The target is an XkdN-like protein from Brevibacillus, or possibly one domain of it. Its binding site is mostly helical, a hydrophobic surface accompanied by polar and charged side chains.

Target sequence: MTDDLLKALLDADKKPEKEVPLKRFGTFRIRALDDQEIEDSQERATFGKTVDQTKKALIMIQKATIEPDWSHPDLLAKYETQDPVKVVEKTLLPGERIKLVSEILDLSGYDIGTAVDQVKN

The starting design is a minibinder of 64 residues: NEISETGYEFIIMMSELKKIAVKAKMDEEGATEETEAMMKELKELLKLFKRRLREARRRRRAQQ

Predicted structure:
Amino acid sequence: MTDDLLKALLDADKKPEKEVPLKRFGTFRIRALDDQEIEDSQERATFGKTVDQTKKALIMIQKATIEPDWSHPDLLAKYETQDPVKVVEKTLLPGERIKLVSEILDLSGYDIGTAVDQVKN
Amino acid sequence: NEISETGYEFIIMMSELKKIAVKAKMDEEGATEETEAMMKELKELLKLFKRRLREARRRRRAQQ
Repeated sequence: MTDDLLKALLDADKKPEKEVPLKRFGTFRIRALDDQEIEDSQERATFGKTVDQTKKALIMIQKATIEPDWSHPDLLAKYETQDPVKVVEKTLLPGERIKLVSEILDLSGYDIGTAVDQVKN
Repeated sequence: NEISETGYEFIIMMSELKKIAVKAKMDEEGATEETEAMMKELKELLKLFKRRLREARRRRRAQQ
């Protein structure tokens, strides 16, 4: 193992961050999710044996977003809720949700495009 | 490499989100050949991936 590889491993930030431009809002900042956070998102979105995929995605967005603060008091007041996930739901359009989730998954190390290709072949 | 159960779960999630977005576009702008084709493809992909996830879960349980 080279010294450069060892240093990279020692310095690795398990939760990398990036900026995501959204046309309506400007720049969001997101971070990667770890396995526990992904599992929690699915558990909170599971009702009986069915996973509510929209809710799972909204929870992942809420957990991964560094900026904006979905718990900002003014946002909670605007949507008359104490639940930041409800703020995400009320704020984001379907295409914005897809863009953010796609970037969150990529940042977390998942390559959805490659996985689809492997299944079809 | 084989797709994990988590991988299938993410593909299913993304496909459901895309279905909702395509449906919203169809409701707002009217259906086109392109959006109808996209919806058909997403439904077929969901069937495939849900089947593969069920099969993967059965294999895991049979080994316990």

The binder's first helix supplies most of the interface, with Phe10, Ile11, Met13, Met14 and Leu17 meeting target residues such as Met60, Val101, Leu105 and Ile112. Its second helix lies against the target's Val116, Val119 and Lys120. All structures and binding effects described here are computed, not measured. Each mutant is made from the running best, initially the starting design, and compared with it.

Q: Does M13H leave the binder's predicted affinity intact?

A: No, predicted affinity drops sharply. Met13, on the binder's first helix, nestles among the target's Gln53, Lys56, Ala57 and Met60. With histidine there, no reliable bound arrangement emerges. A rigid, polar ring is probably a poor substitute for a flexible, nonpolar chain in this spot.

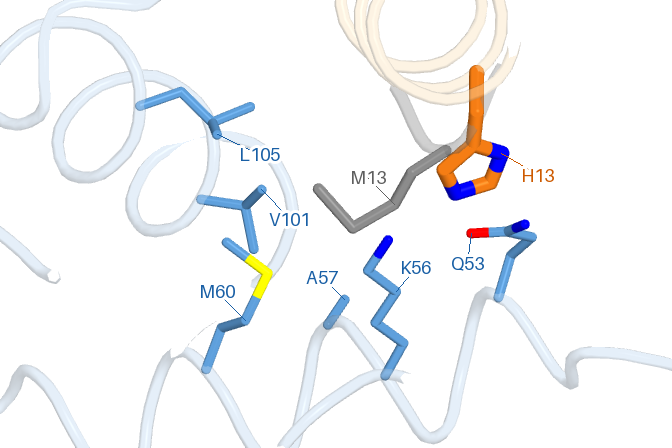
M13H near target Gln53, Lys56, Ala57 and Met60, with the old side chain in gray, the new one in orange and target residues in blue. Dashes in these pictures mark polar contacts in a single prediction; the text counts only contacts that most of the models share.

Q: Does the I12D mutant represent an improvement in modelled binding?

A: No, a large regression. Ile12 on the first helix rests against the target's Gln53, and the aspartate mutant cannot be placed with confidence. Aspartate offers less nonpolar surface, adds a charge and is a weak helix former, any of which could contribute.

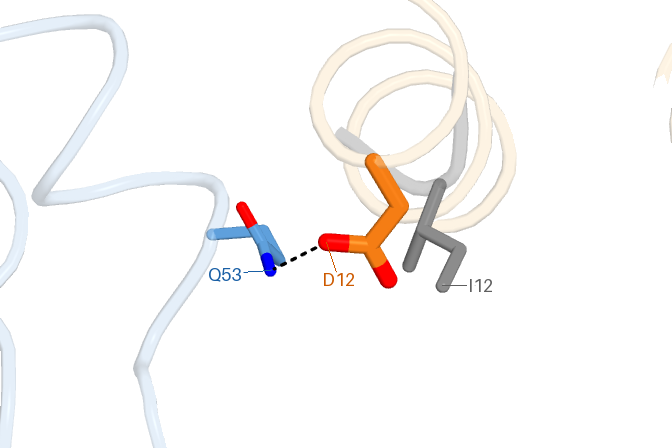
The binder's I12D mutation beside target Gln53.

Q: What's the predicted binding outcome of Y8I together with L17Y?

A: A large reduction. On the first helix, Tyr8 touches target Val119, while Leu17 fits against target Ala57, Ile98 and Val101. The double mutant has no dependable pose. Tyrosine may be too bulky and polar for the patch that leucine fills, but its effect cannot be separated from that of Y8I.

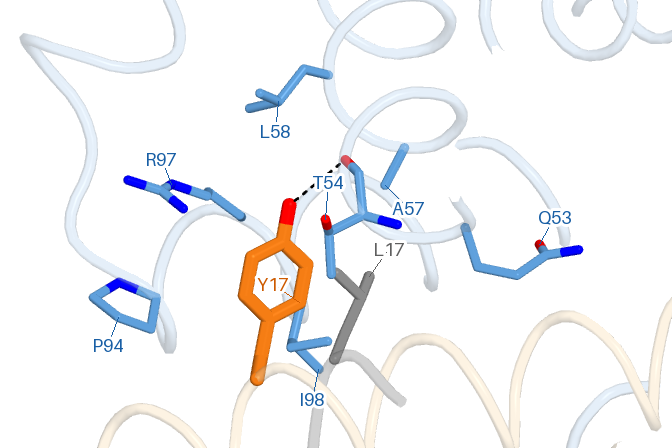
L17Y with target residues including Ala57, Pro94 and Ile98.

Q: Is the computed effect of F10Y on affinity enhancing, neutral or detrimental?

A: Strongly detrimental. The binder's Phe10 sits in a hydrophobic pocket formed by target Ile38, Met60, Leu105 and Tyr110. Tyrosine adds only a hydroxyl, yet the complex becomes uncertain. The pocket plausibly has little room for that group, or no partner to hydrogen bond with it.

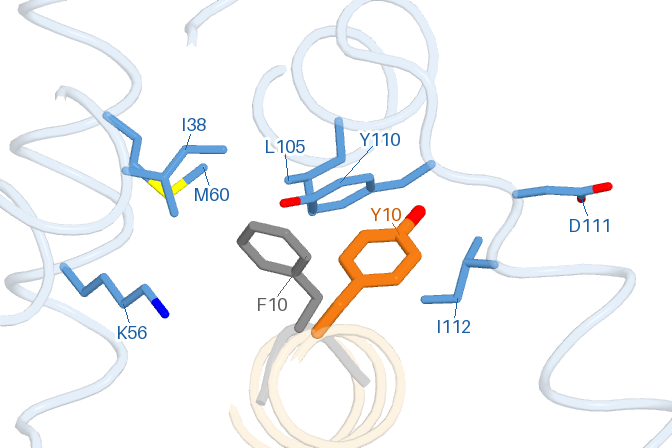
F10Y among target Ile38, Met60, Leu105 and Tyr110.

Q: Do E9W and F10I together leave the expected affinity intact?

A: No, it is expected to fall steeply. In the running best, Glu9 hydrogen bonds to target Gln42 and neighbouring Phe10 fills the hydrophobic pocket. The mutant yields no trustworthy complex. Replacing the polar partner with a large ring could hurt, as could putting a beta-branched side chain in the pocket, and neither is tested alone.

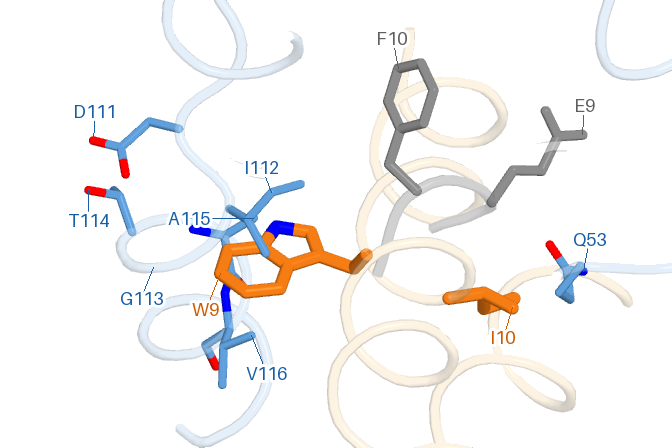
E9W and F10I laid onto the earlier design's pose, with target Gln53, Ile112 and Val116.

Q: Does the E16V mutant improve predicted binding to the target?

A: Yes, an improvement, and it becomes the running best. Position 16 on the first helix leans on target Gln53 both before and after. Valine may suit that contact because it offers a compact surface with no charge to strip of water. The hydrogen bond from binder Glu9 to target Gln42 disappears, so the contacts alone do not explain the gain.

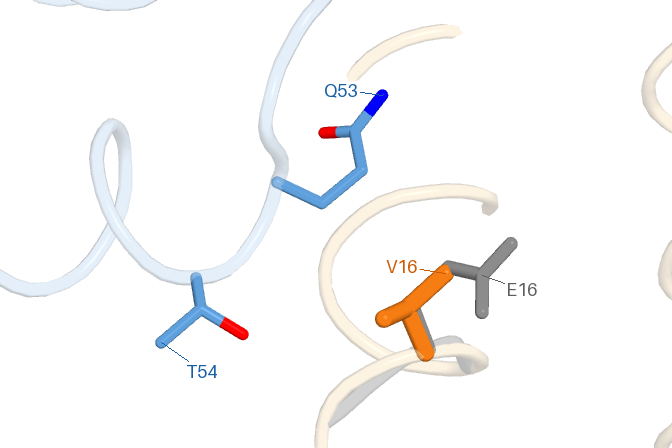
E16V next to target Gln53 and Thr54.

Q: What's the modelled binding outcome of L17A with F49I?

A: A severe reduction. Binder Leu17 covers target Ala57, Ile98 and Val101, and Phe49 on the second helix touches target Val119. Once both side chains shrink, the binder has no well-defined position on the target. Lost hydrophobic packing is a likely cause, though the share of each mutation is unknown.

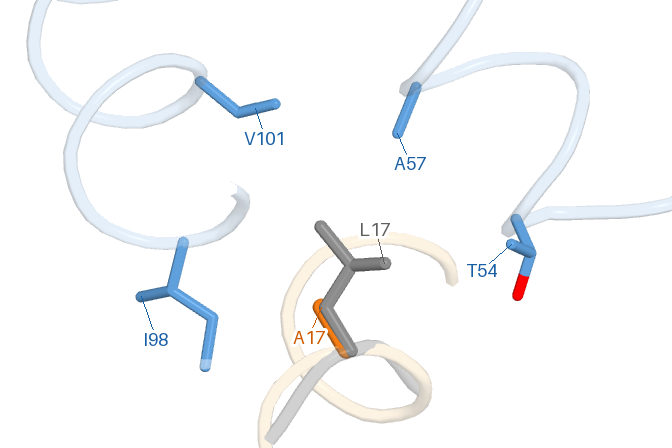
L17A superimposed on the earlier design's pose, near target Ala57, Ile98 and Val101.

Q: How is I11M classified for predicted affinity: enhancing, neutral or detrimental?

A: Detrimental, by a wide margin. Ile11 on the first helix meets the target's Ile112, Ala115 and Val116. Methionine is also hydrophobic, but longer and more flexible, and the mutant gives no credible binding mode. That suggests a mismatch of shape with these particular surroundings.

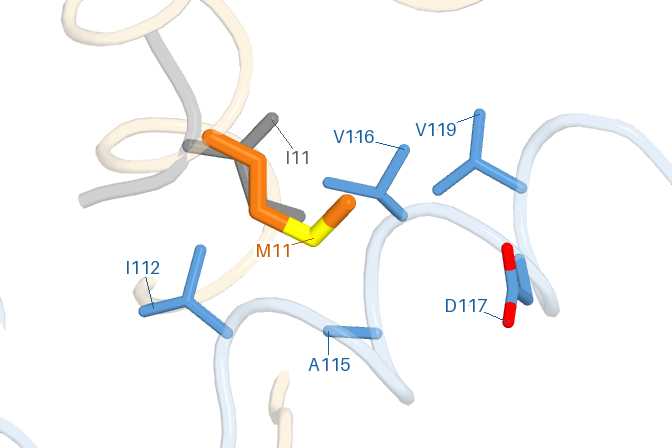
I11M laid onto the earlier design's pose, beside target Ile112, Ala115, Val116 and Val119.

Q: Does F10W preserve the binder's computed affinity?

A: No, computed affinity drops greatly. Tryptophan still occupies the pocket of target Ile38, Met60, Leu105 and Tyr110, exchanging a contact with Ile112 for one with Lys56. Elsewhere, binder Ile3 loses target Ala115 and Val119, and binder Tyr8 also loses Val119. Binder Ile11 and Phe49 now reach target Gln118, and binder Lys18 reaches Val119. The larger ring seems to shift the binder into a poorer fit.

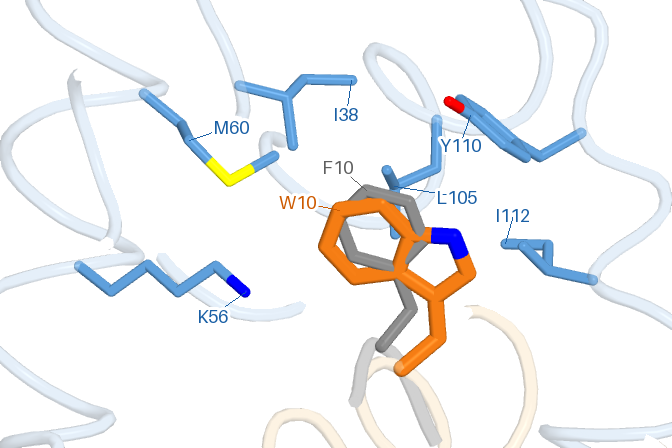
F10W among target Ile38, Lys56, Met60, Leu105, Tyr110 and Ile112.

Q: Does the K47P mutant represent an improvement in predicted binding?

A: No; it is about the same, and the running best still carries only E16V. Position 47 on the second helix has no lasting contact with the target as either residue. Binder Glu9 regains its hydrogen bond to target Gln42, and binder Ala21 meets target Pro94. Proline usually strains a helix, but no net cost shows here.

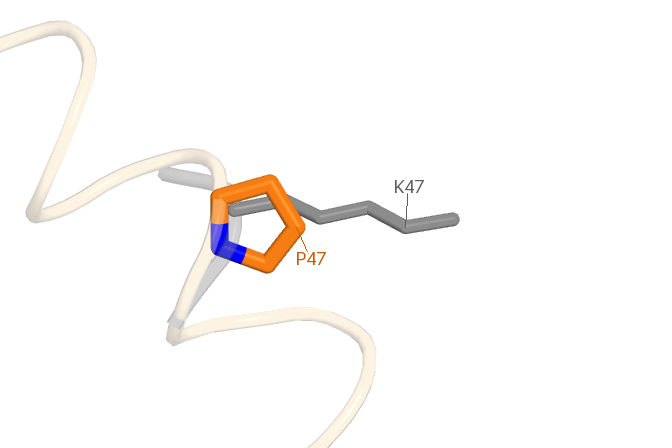
K47P on the binder, with no target residue near enough to draw.

Q: What's the expected binding outcome of L45D?

A: An improvement, so L45D joins E16V in the running best. Leu45 on the second helix lies against target Lys120. Aspartate keeps that contact and adds a salt bridge to the lysine, which is the likely source of the gain. Binder Phe49 also comes to touch Lys120, and binder Phe10 picks up target Lys56.

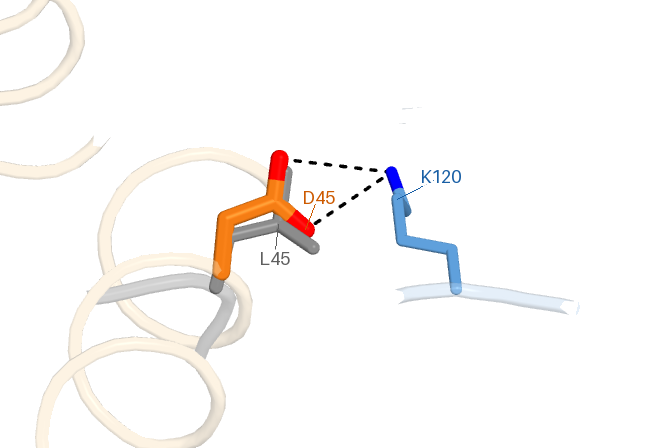
L45D beside target Lys120.

Q: Is L48M enhancing, neutral or detrimental for modelled affinity?

A: Neutral, and the mutation is not kept. Leu48 on the second helix touches target Val119 and Lys120, whereas methionine touches only Val119. Binder Arg52 gains a contact with Val119, and binder Phe10 lets go of target Lys56. Either hydrophobic side chain appears adequate for covering the valine.

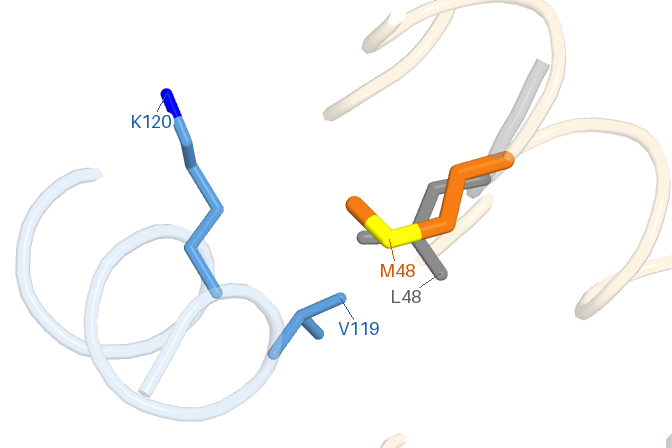
L48M alongside target Val119 and Lys120.

Q: Does L17W leave predicted affinity intact?

A: No, it is predicted to drop heavily. The binder's Leu17 sits against target Ala57, Ile98 and Val101, and with tryptophan no convincing complex forms. The broad double ring probably overfills this aliphatic patch. Because it is the only mutation, this result shows that position 17 is sensitive in itself.

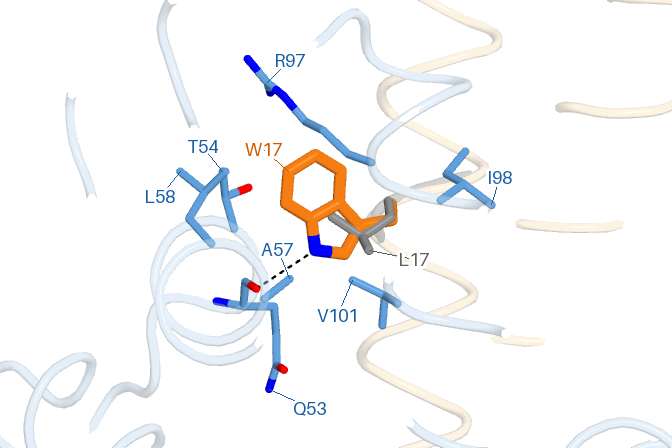
L17W near target Ala57, Leu58, Ile98 and Val101.

Q: Is the M13N mutant an improvement in computed binding?

A: No, a regression. Asparagine hydrogen bonds to both the side chain and the backbone of target Gln53, but gives up methionine's packing against Gln53, Lys56, Ala57 and Met60. Binder Phe10 also loses target Lys56. The new bonds apparently do not repay the lost nonpolar contact, which agrees with the result for histidine here.

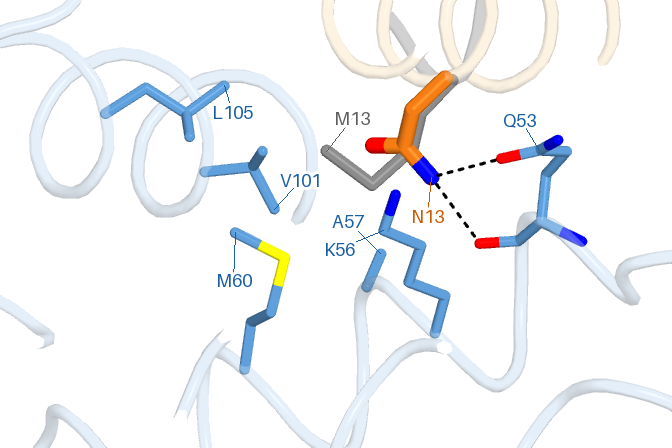
M13N with target Gln53, Lys56, Ala57 and Met60.

Q: What's the predicted binding outcome of F10L combined with I11M?

A: An improvement, and both mutations enter the running best. Binder Leu10 holds on to target Met60, Leu105 and Tyr110 but no longer reaches Ile38 or Lys56. Binder Met11 retains target Ile112, Ala115 and Val116 and extends to Val119. A backbone hydrogen bond links binder Asn1 to target Gln118, while binder Met14 and Phe49 lose target Ser102 and Lys120, respectively.

I11M fared very badly beside Phe10, so the smaller leucine may give methionine room to settle. That remains an inference, since F10L is never tried alone and L45D has been added in the meantime.

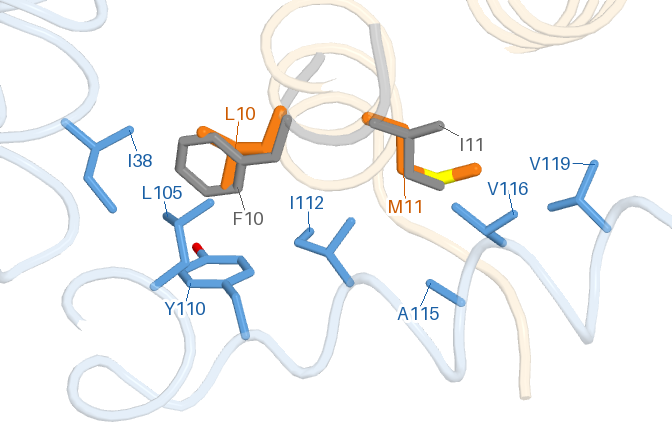
F10L and I11M with target Leu105, Tyr110, Ile112, Ala115, Val116 and Val119.

Q: Is the pairing of I12R and L17V enhancing, neutral or detrimental for expected affinity?

A: Highly detrimental. In the running best, Ile12 only grazes target Gln53, while Leu17 remains against target Ala57, Ile98 and Val101. The mutant's placement is unresolved. Valine may be too short for that patch, and arginine adds length and charge at position 12, so either or both could be responsible.

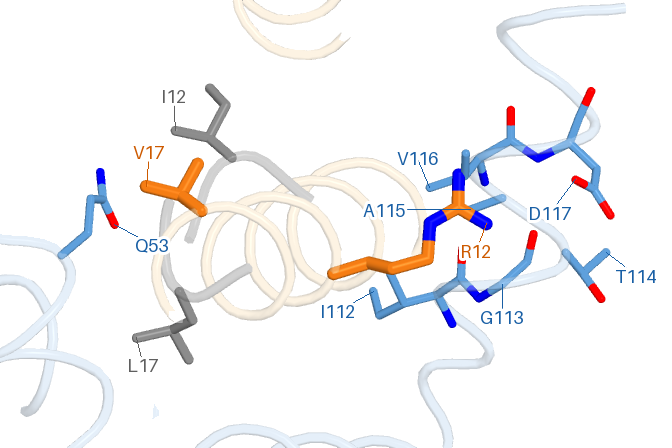
I12R and L17V overlaid on the earlier design's pose, with target Gln53, Ile112 and Val116.

Q: Does M14L leave the modelled affinity intact?

A: Yes, modelled affinity is essentially intact, though with no gain the running best keeps methionine. Met14 on the first helix contacts target Val101 and Leu105, while leucine meets target Ile112 instead. One hydrophobic contact seems able to stand in for another here.

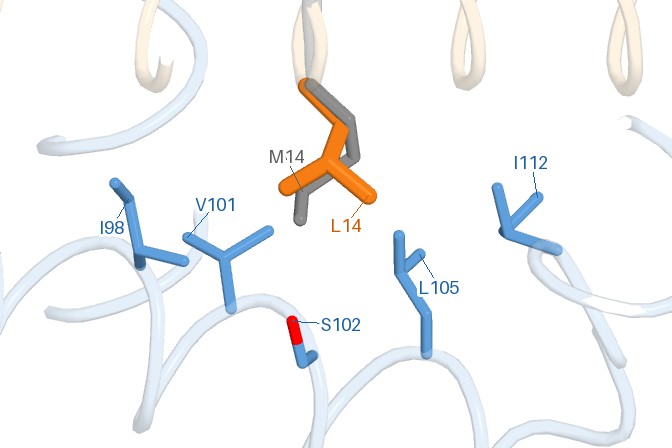
M14L among target Val101, Leu105 and Ile112.

Q: Does the mutant with I12L and K18E represent an improvement in predicted binding?

A: No, a major regression. On the first helix, Ile12 and Lys18 merely brush target Gln53 and Ile98, respectively, yet the mutant has no reliable pose. Such light contacts do not explain the loss. The charge reversal at position 18 or the altered branching at position 12 might matter.

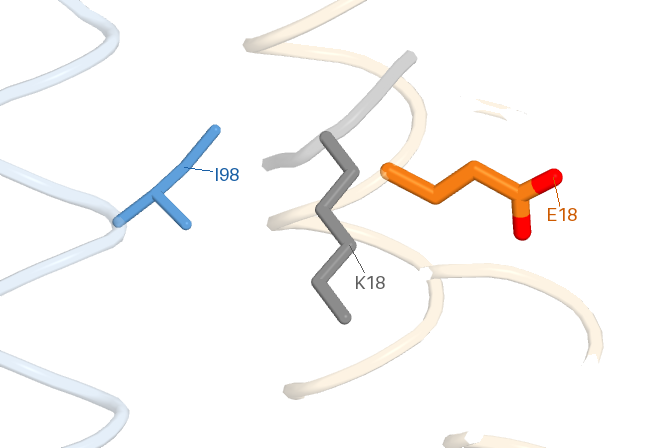
K18E near target Ile98.

The overall best design carries F10L, I11M, E16V and L45D. It is predicted to bind far better than the starting design, and its interface is modelled with confidence.

Its sequence is: NEISETGYELMIMMSVLKKIAVKAKMDEEGATEETEAMMKELKEDLKLFKRRLREARRRRRAQQ

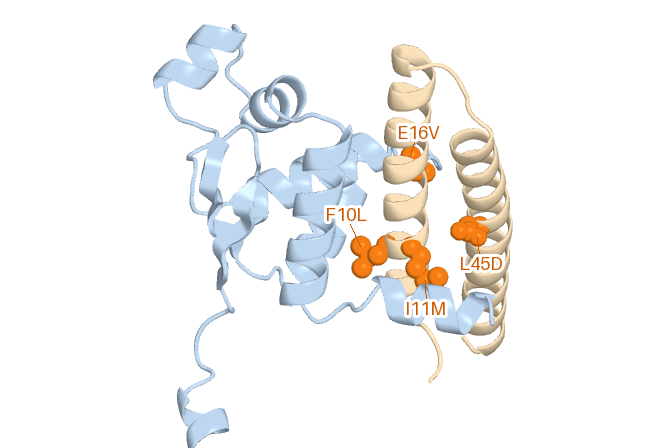
The whole final complex, with the target in pale blue, the binder in pale orange and side chains that differ from the start as orange spheres.

Q: What does this target want from a binder?

A: The predictions favor a first helix with medium-sized hydrophobic side chains at its core. Binder Leu10 faces target Met60, Leu105 and Tyr110, and binder Met11 lies along the target helix from Ile112 to Val119; these two are supported only as a pair. Binder Met13 covers target Ala57 and Met60, and binder Leu17 covers target Ala57, Ile98 and Val101. Positions 14 and 48 accept either leucine or methionine. Around that core, the predictions prefer valine to glutamate at position 16, beside target Gln53, and aspartate to leucine at position 45, where it joins binder Glu41 in pairing with target Lys120.

They disfavor tyrosine or tryptophan at binder position 10, polar replacements at 13, tryptophan at 17 and aspartate at 12. Every mutant that alters Ile12 or Leu17 is predicted to bind far worse, so both are best retained, although most of those mutants also carry a second mutation.